A site built largely from beta strands poses an awkward chemical problem: its aromatic and aliphatic side chains lie among charged ones, and a binder has to displace water from that mixed surface without leaving polar groups stranded. The target here is a DUF2118 domain-containing protein from Thermoprotei.

Target sequence: MVLRMSETNPYNYPQIYVEEDKDKIDPGSKVIFEKNDRTFCLVKYDREEVFKGNVVKRLFASKPYETAYEEIVDLEKAEITKSFIVYAPKRKTYILVEKGSNVQLLDIVGLKIFLAIEEGDRVKEGDIIGYQVTGKFEVRNIISNGEGVVAYIGTVFEEIQHYIVVLVGEENVREINVTEC

Starting minibinder: FNFTLPDDASEEDKKIAEEILSILFGLQKENGKNRKVTREKFEEAIKGMELSPTLEKAVDNLFQ

Structure prediction before any mutation:
């Protein structure tokens, strides 16, 4: 009996695809490729099939979601270093963020953190974005000091909880249509 | 939300308090930022838990 079939629906979870060279993508992995006409296709990567009959502008390789910040963010400069696409399960939409985009980074660190935001959520400065529980079990609000749409929530694996949140300005939010090809 | 435990709370009470707060924040996330979780909805979510007197007091103060 397979008790986990409903738990394996990939569209219930966030996904990230990071721009990558065609030679560095494992065959059979999930990729989104961008065509010259600005359409986006999600496929299992077969290099010959993807480039056969298509003018491929860019490839975005599937990456482990929680730690993708290591590839896409320079935390010291607060810059996006590679273009990426995030699937936001709450809205069932794909969000494209370009390399070099102006973003705000929220660095959330605490002993015990309960996030109140998800990918695709709109955040204003002053909003409650989560709750921190202290060692004395006091509940403290986590207040956003930035604004925008949540494009990605990364997890830094440490002894305490640590999240990296990427906010994109509403005027720069780029929702794209991705079709399975 | 007003929730605290005394400094000398047992380790069992601390463990259960974490579970209680996780349930509360999960319910609050479902309601969204504009609608606060009601005492009734929260009490229904935790009704199967056996709470010490210390935890009962902490929970009673949550919505004050």
């Amino acid at each position: 009996m397979v008790l986990r079939m409903s738990e394996t629906n990939p569209y219930n979870y966030p996904q990230i695809y990071v721009e990558e060279d065609k030679d560095k993508i494992d065959p059979g992995s999930k990729v989104i490729f961008e065509k010259n006409d600005r359409t986006f296709c999600l496929v299992k990567y077969d290099r010959e099939e993807v480039f056969k009959g298509n003018v491929v502008k860019r490839l975005f390789a599937s990456k482990p979601y929680e730690t993708a910040y290591e590839e896409i963010v320079d935390l010291e400069k607060a810059e996006i270093t590679k273009s990426f696409i995030v699937y936001a399960p709450k809205r069932k939409t794909y969000i494209l963020v370009e390399k070099g985009s102006n973003v705000q980074l929220l660095d959330i660190v605490g002993l015990k953190i309960f996030l109140a935001i998800e990918e695709g959520d709109r955040v204003k400065e002053g909003d409650i974005i989560g709750y921190q529980v202290t060692g004395k079990f006091e509940v403290r609000n986590i207040i956003s000091n930035g604004e925008g749409v949540v494009a990605y929530i990364g997890t830094v694996f440490e002894e305490i909880q640590h999240y990296i949140v990427v906010l994109v300005g509403e005027e720069n939010v780029r929702e794209i249509n991705v079709t399975e090809c | 939300f007003n929730f605290t435990l005394p400094d000398d709370a047992s380790e069992e009470d601390k463990k259960i308090a974490e579970e209680i707060l996780s349930i509360l924040f999960g319910l609050q996330k479902e309601n969204g930022k504009n609608r606060k979780v009601t005492r009734e909805k929260f009490e229904e979510a935790i009704k199967g838990m056996e709470l010490s007197p210390t935890l009962e007091k902490a929970v009673d103060n949550l919505f004050q």

Every structure and binding outcome below is computed, with no experimental measurement behind it. The binder has 64 residues, so any residue numbered above 100 belongs to the target, and all the others mentioned are the binder's. Each round is built on, and compared with, the best design so far.

Round 1 tries Glu18Asp, which is predicted to leave binding about the same. This helix 1 position still rests against the target's Phe137, and the shorter acid adds a salt bridge to Lys112. Exposed ion pairs often earn little because water already solvates both partners, which may apply here. The starting design stays.

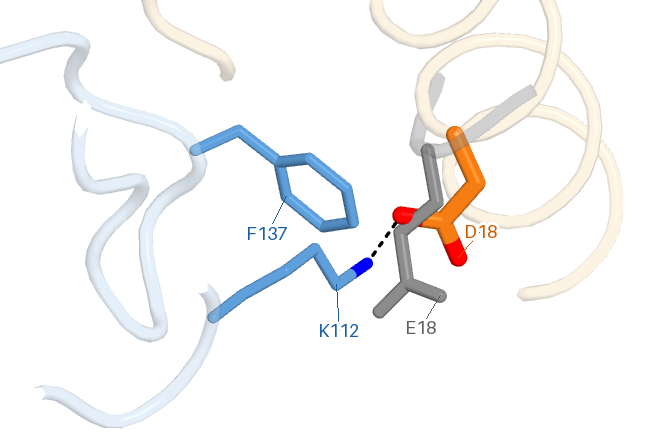
Glu18Asp, with the old side chain gray, the new one orange, and target Lys112 and Phe137 blue. In every panel, a dashed line is a polar contact in that particular model; a bond that most other predictions lack is treated as absent in the text.

Round 2, Ser22Trp, is predicted to strengthen binding greatly. Serine on helix 1 meets only Phe114, whereas the indole spreads across Lys112, Ile113, Phe114 and Val133. Other contacts appear too: binder Phe1 with Val139, Glu18 with Lys112, and Lys29 with Phe114. The broad ring probably covers nonpolar surface that serine leaves open. This becomes the best design so far.

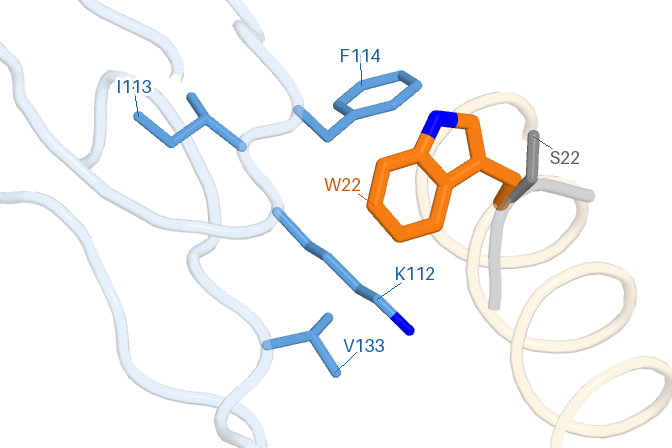
Ser22Trp beside target Lys112, Ile113, Phe114 and Val133.

In round 3, Asp7Gln/Gly26Phe is expected to hurt badly, and the binder can no longer be placed reliably. Asp7, in the N-terminal loop, normally pairs with Lys136, while Gly26 on helix 1 just grazes Phe114. Losing the charge or forcing a ring into a tight space could each be responsible. Both changes are dropped.

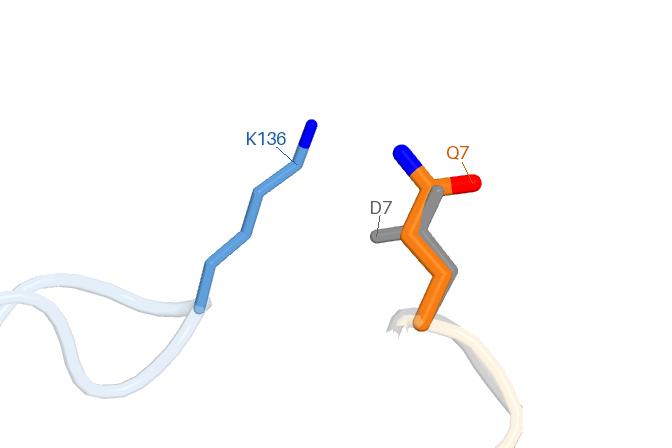
Asp7Gln near target Lys136, with the variant overlaid on the earlier pose.

Round 4 brings Leu5Gln/Phe25Gln, predicted to weaken binding severely, with no dependable model of the complex. In the best design so far, loop residue Leu5 lies against Phe137 and makes a backbone-to-backbone hydrogen bond with Lys136, and Phe25 on helix 1 covers Phe114, Tyr131, Val133 and Val139. Polar amides presumably suit these greasy surroundings poorly, though the two effects cannot be separated.

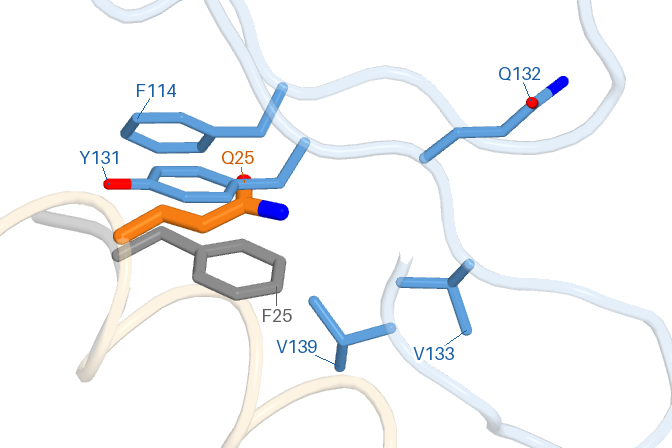
Phe25Gln overlaid on the earlier pose, among target Phe114, Tyr131, Val133 and Val139.

Phe1Pro, in round 5, is expected to hurt. The N-terminal phenylalanine reaches both Tyr131 and Val139, but proline keeps only Val139. Binder Arg35 gains a hydrogen bond to the backbone of Ile128, which apparently does not make up for the lost aromatic contact. Phe1 stays.

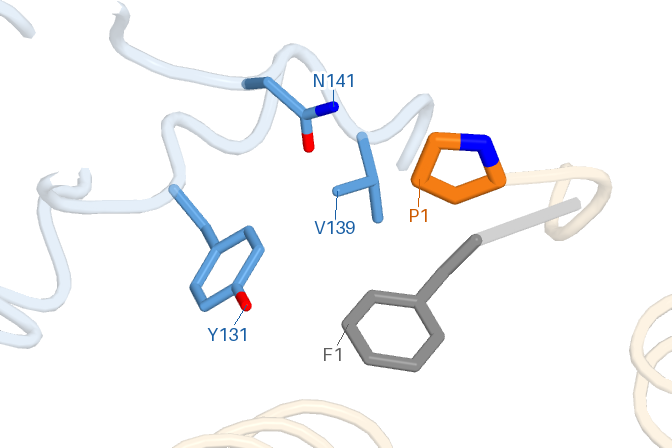
Phe1Pro with target Tyr131, Val139 and Asn141.

Round 6 tests Val37Ile, and predicted binding is essentially unchanged. Neither side chain at this helix 2 position keeps in contact with the target, so the extra carbon has no obvious job at the interface. The change is not kept.

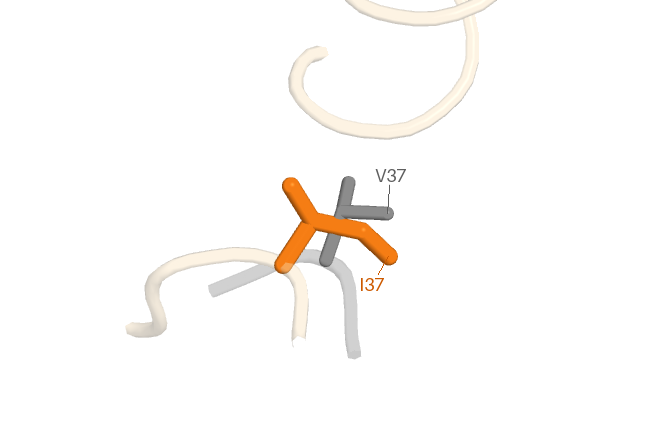
Val37Ile, with no target residue near enough to draw.

Round 7 combines Phe1Tyr/Thr4Asp/Glu18Gln/Phe25Tyr and is predicted to weaken binding sharply. No trustworthy placement emerges, so the only clues are the old contacts. The tyrosines would bring hydroxyls to rings that sit against Tyr131 and Val139, Asp4 would put an acid where threonine touches Glu138, and Gln18 would give up the salt bridge that glutamate now makes with Lys112. Any of these could contribute.

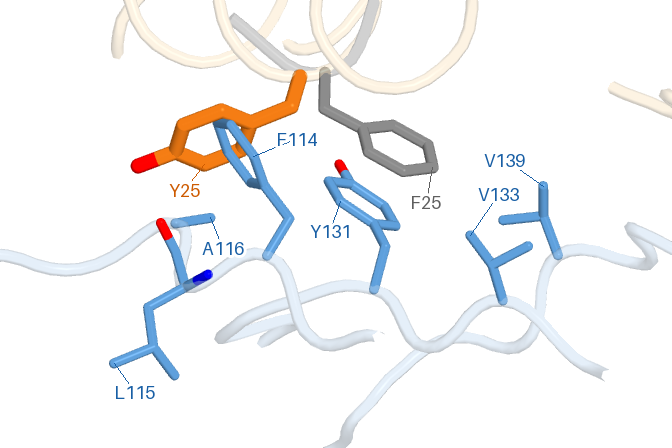
Phe25Tyr superposed on the earlier pose, near target Phe114, Tyr131, Val133 and Val139.

For round 8, Thr4Ser/Leu5Ile/Asp7Glu/Glu18Phe is expected neither to help nor to hurt. Ser4 only skims the target, Ile5 holds on to Phe137 without the backbone hydrogen bond, and Glu7 preserves the salt bridge to Lys136. Phe18 trades an ion pair for nonpolar contact with Lys112, Val133 and Phe137. The loop changes conserve side-chain character, and gains and losses may cancel. None is carried forward.

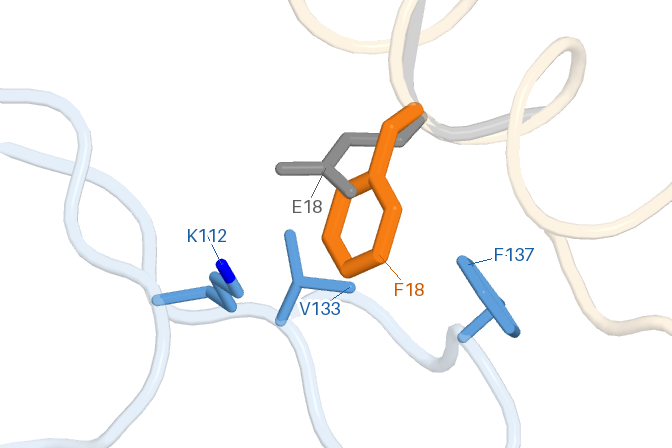
Glu18Phe alongside target Lys112, Val133 and Phe137.

Thr4Ser/Leu5Gly/Asp7Ala/Gln28Arg, in round 9, is expected to hurt a great deal, leaving the binding mode uncertain. Glycine removes the side chain that meets Phe137 and probably loosens the loop, while alanine cannot pair with Lys136. Thr4's contact with Glu138 and the faint one between helix 1 residue Gln28 and Tyr131 are also at stake, so no single change can be blamed.

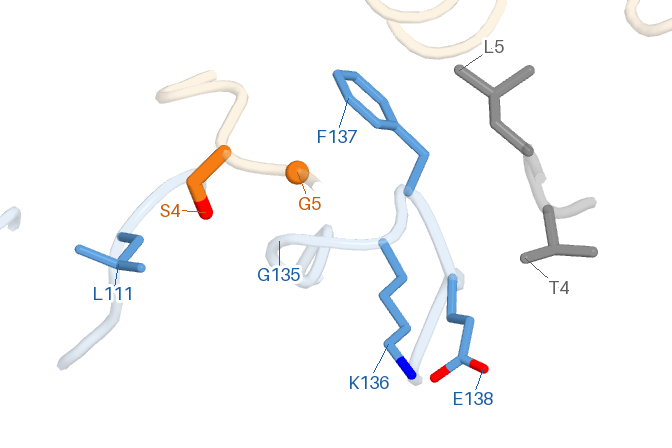
Thr4Ser/Leu5Gly laid over the earlier pose, near target Gly135, Lys136, Phe137 and Glu138.

Round 10, Lys14Arg, makes little difference to predicted binding. Both long side chains reach from helix 1 to lie along Phe137, and arginine adds a hydrogen bond to the backbone of Gly135. That bond may simply replace one to water. Lys14 remains.

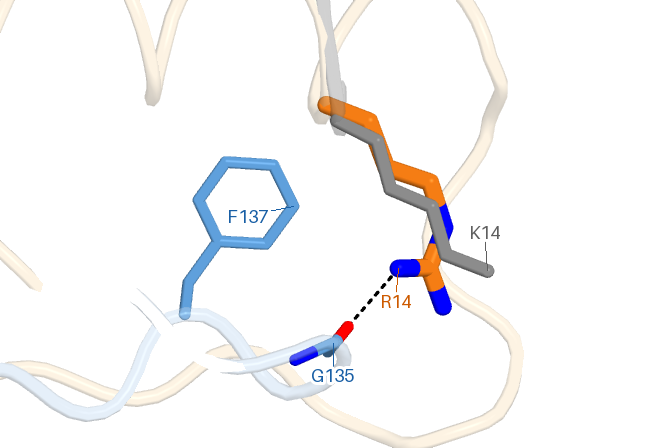
Lys14Arg with target Gly135 and Phe137.

In round 11, Thr4Ser/Met49Phe is expected to help, and both changes are carried forward. Serine swaps threonine's contact with Glu138 for light brushes with Lys136, Phe137 and Glu138, while loop position 49 has no lasting target contact before or after. The contacts do not explain this gain, and neither change is tested alone.

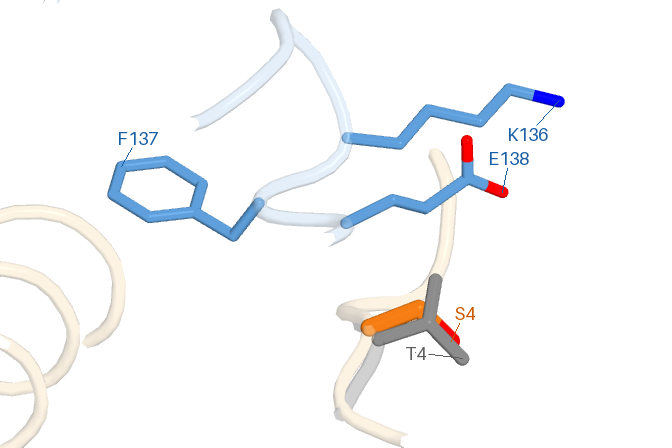
Thr4Ser next to target Lys136, Phe137 and Glu138.

Round 12 tries Phe3Met, which is predicted to weaken binding. The loop's phenylalanine sits against Phe137, whereas methionine makes only glancing contact with Phe137, Glu138 and Val139. A rigid aromatic face seems a better partner for the target's ring than a flexible chain, so Phe3 stays.

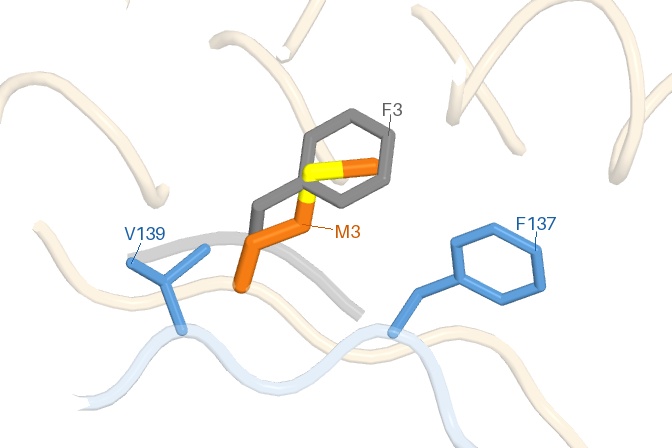
Phe3Met near target Phe137 and Val139.

With Phe3Arg/Leu5Tyr in round 13, predicted binding weakens drastically and no convincing complex is found. Both original residues lean on Phe137. Arginine would introduce a charge into that cluster, and tyrosine may be too large for leucine's place. The pair is discarded.

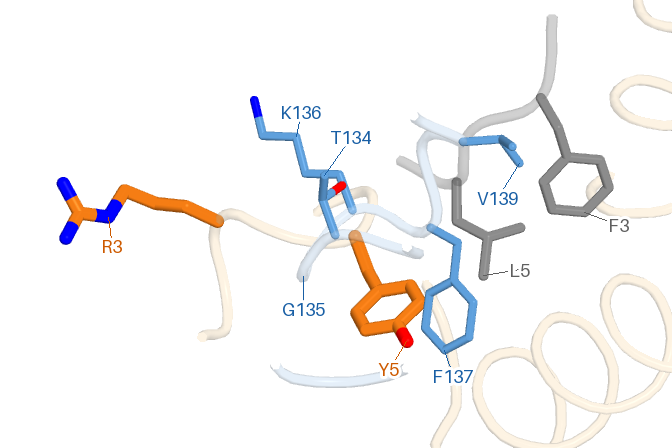
Phe3Arg/Leu5Tyr overlaid on the earlier pose, beside target Lys136, Phe137 and Val139.

Round 14, Phe1Ile/Gln28Phe, is expected to hurt. Ile1 still touches Tyr131 and Val139, and Phe28 engages Tyr131 more fully than glutamine does, so the contacts alone give no clear reason. Losing the ring at position 1 would fit round 5, but Phe28 could also be at fault. Neither is kept.

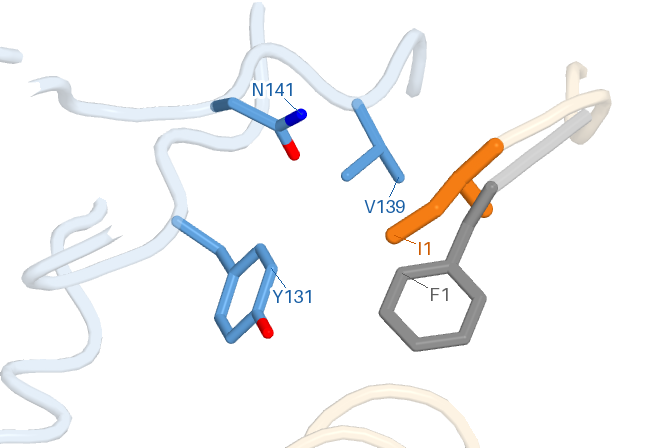
Phe1Ile with target Tyr131, Val139 and Asn141.

Round 15 introduces Leu24Val/Gln28Asp/Val37Ile/Thr38Val, predicted to strengthen binding. Where Gln28 hardly reaches Tyr131, Asp28 both rests against it and hydrogen-bonds to it; a carboxylate is a natural partner for a tyrosine hydroxyl. Binder Lys33 exchanges its salt bridge to Asp127 for contact with Ile128. Position 24 on helix 1 and positions 37 and 38 on helix 2 make no persistent target contact, and Val37Ile alone is neutral in round 6. Asp28 is a plausible contributor, but effects within the binder's fold cannot be excluded. All four changes join the best design so far.

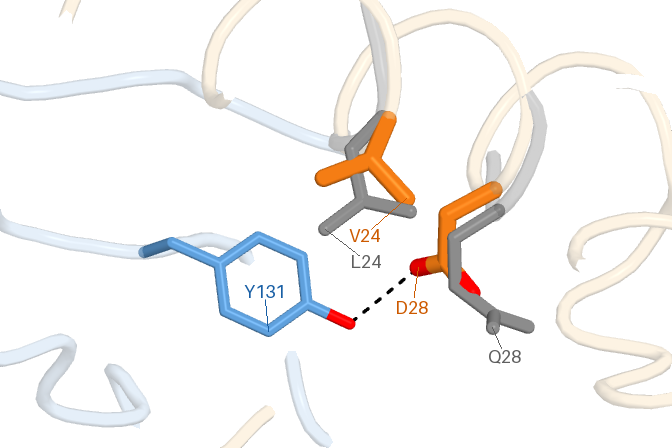
Gln28Asp/Leu24Val with target Tyr131.

Phe1Glu, in round 16, is expected to hurt substantially. Glutamate holds neither Tyr131 nor Val139, and the losses spread: Asp28 lets go of Tyr131, and Trp22 of Ile113, although Leu21 picks up Phe137. This suggests that the terminal ring helps seat the neighbouring interface, and it is retained.

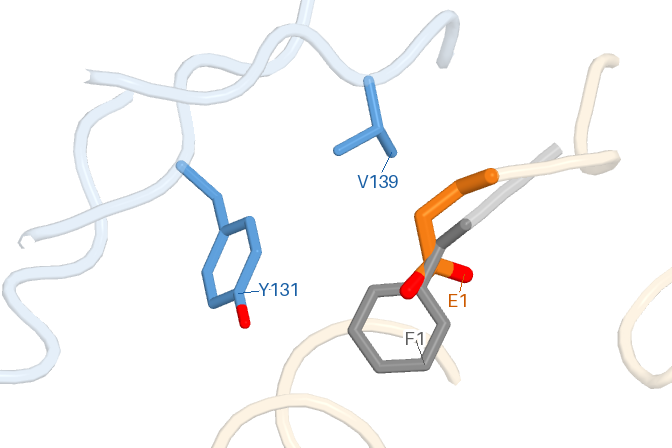
Phe1Glu near target Tyr131 and Val139.

Round 17 makes Asp7Ser/Trp22Ala/Phe25Ile/Asp28Tyr, which is predicted to weaken binding greatly and yields no reliable docked structure. It removes the two helix 1 rings that cover Phe114 and Val133, along with the acids that partner Lys136 and Tyr131. Shrinking position 22 is a likely part of the cost, given round 2, but is not isolated here.

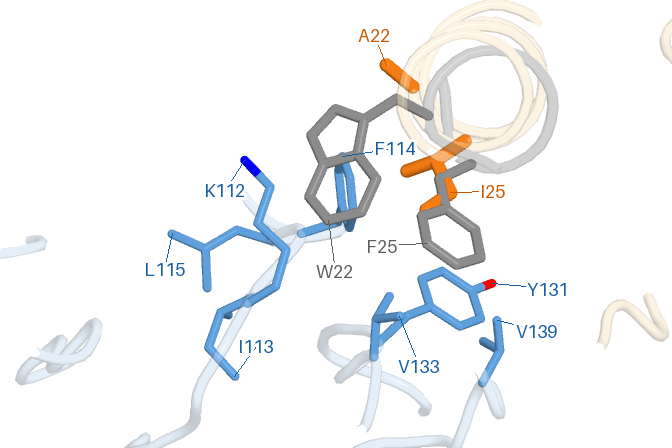
Phe25Ile/Trp22Ala among target Lys112, Ile113, Phe114, Tyr131, Val133 and Val139.

In round 18, Trp22Asp/Gly26Pro/Asp28Phe/Asn61Gly is expected to hurt severely. Asp22 forms a salt bridge with Lys112 and still meets Phe114, but gives up Ile113 and Val133. Pro26, which may distort helix 1, and Phe28 have no stable target contact, and position 61 on helix 3 has none either way. Elsewhere, Phe3 slips from Phe137 to Val139, Leu5 loses its backbone hydrogen bond, and Glu18 no longer lies against Lys112. The new ion pair appears to be poor compensation.

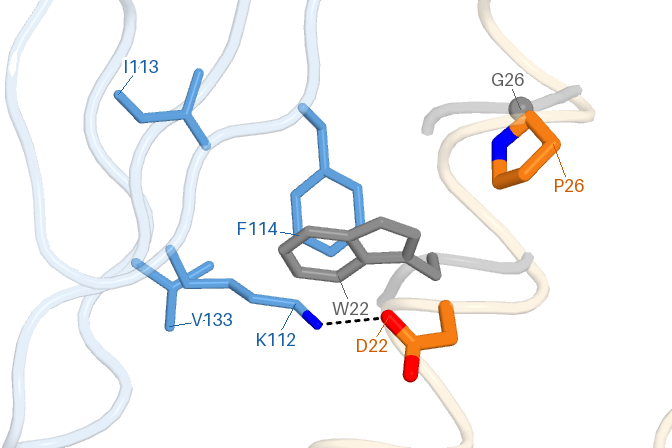
Trp22Asp/Gly26Pro beside target Lys112, Ile113, Phe114 and Val133.

The best design overall is the one from round 15, carrying Thr4Ser/Ser22Trp/Leu24Val/Gln28Asp/Val37Ile/Thr38Val/Met49Phe. Its interface is modelled with confidence, and it is predicted to bind far better than the start.

Final sequence: FNFSLPDDASEEDKKIAEEILWIVFGLDKENGKNRKIVREKFEEAIKGFELSPTLEKAVDNLFQ

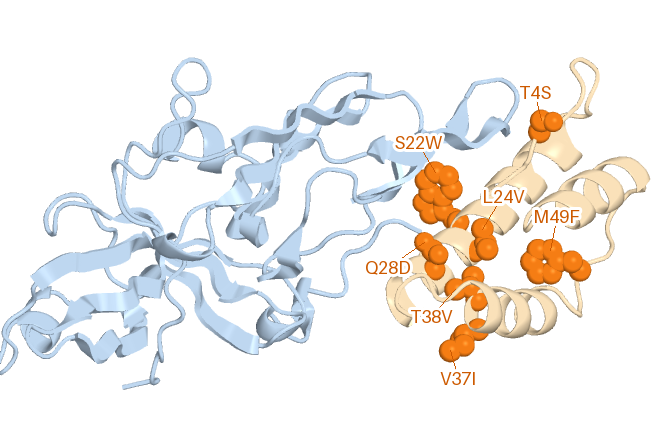
The final complex, with the target pale blue, the binder pale orange, and side chains that differ from the start as orange spheres.

For this target, the predictions favor broad aromatic coverage of the strand surface. On helix 1, that means tryptophan at 22 across target Lys112 to Phe114 and Val133, the clearest single gain, with Phe25 and Leu21 covering Val133 and Val139. From the N-terminal loop, they favor Phe1 against Tyr131 and Val139, and Phe3 plus an aliphatic residue at 5 around Phe137, which binder Lys14 and Ala17 also flank.

Around that core, the favored design pairs an acid at 7 with Lys136, Asp28 with Tyr131, and Lys29 with Glu118, though none of these is tested alone. Position 18 appears tolerant, and position 14 accepts arginine, but the polar bonds added there bring no predicted gain. The predictions disfavor replacing the rings at 1 and 3, above all with an acid at 1, as well as combinations that shrink or polarize positions 5, 22 and 25 or put phenylalanine or proline in place of Gly26.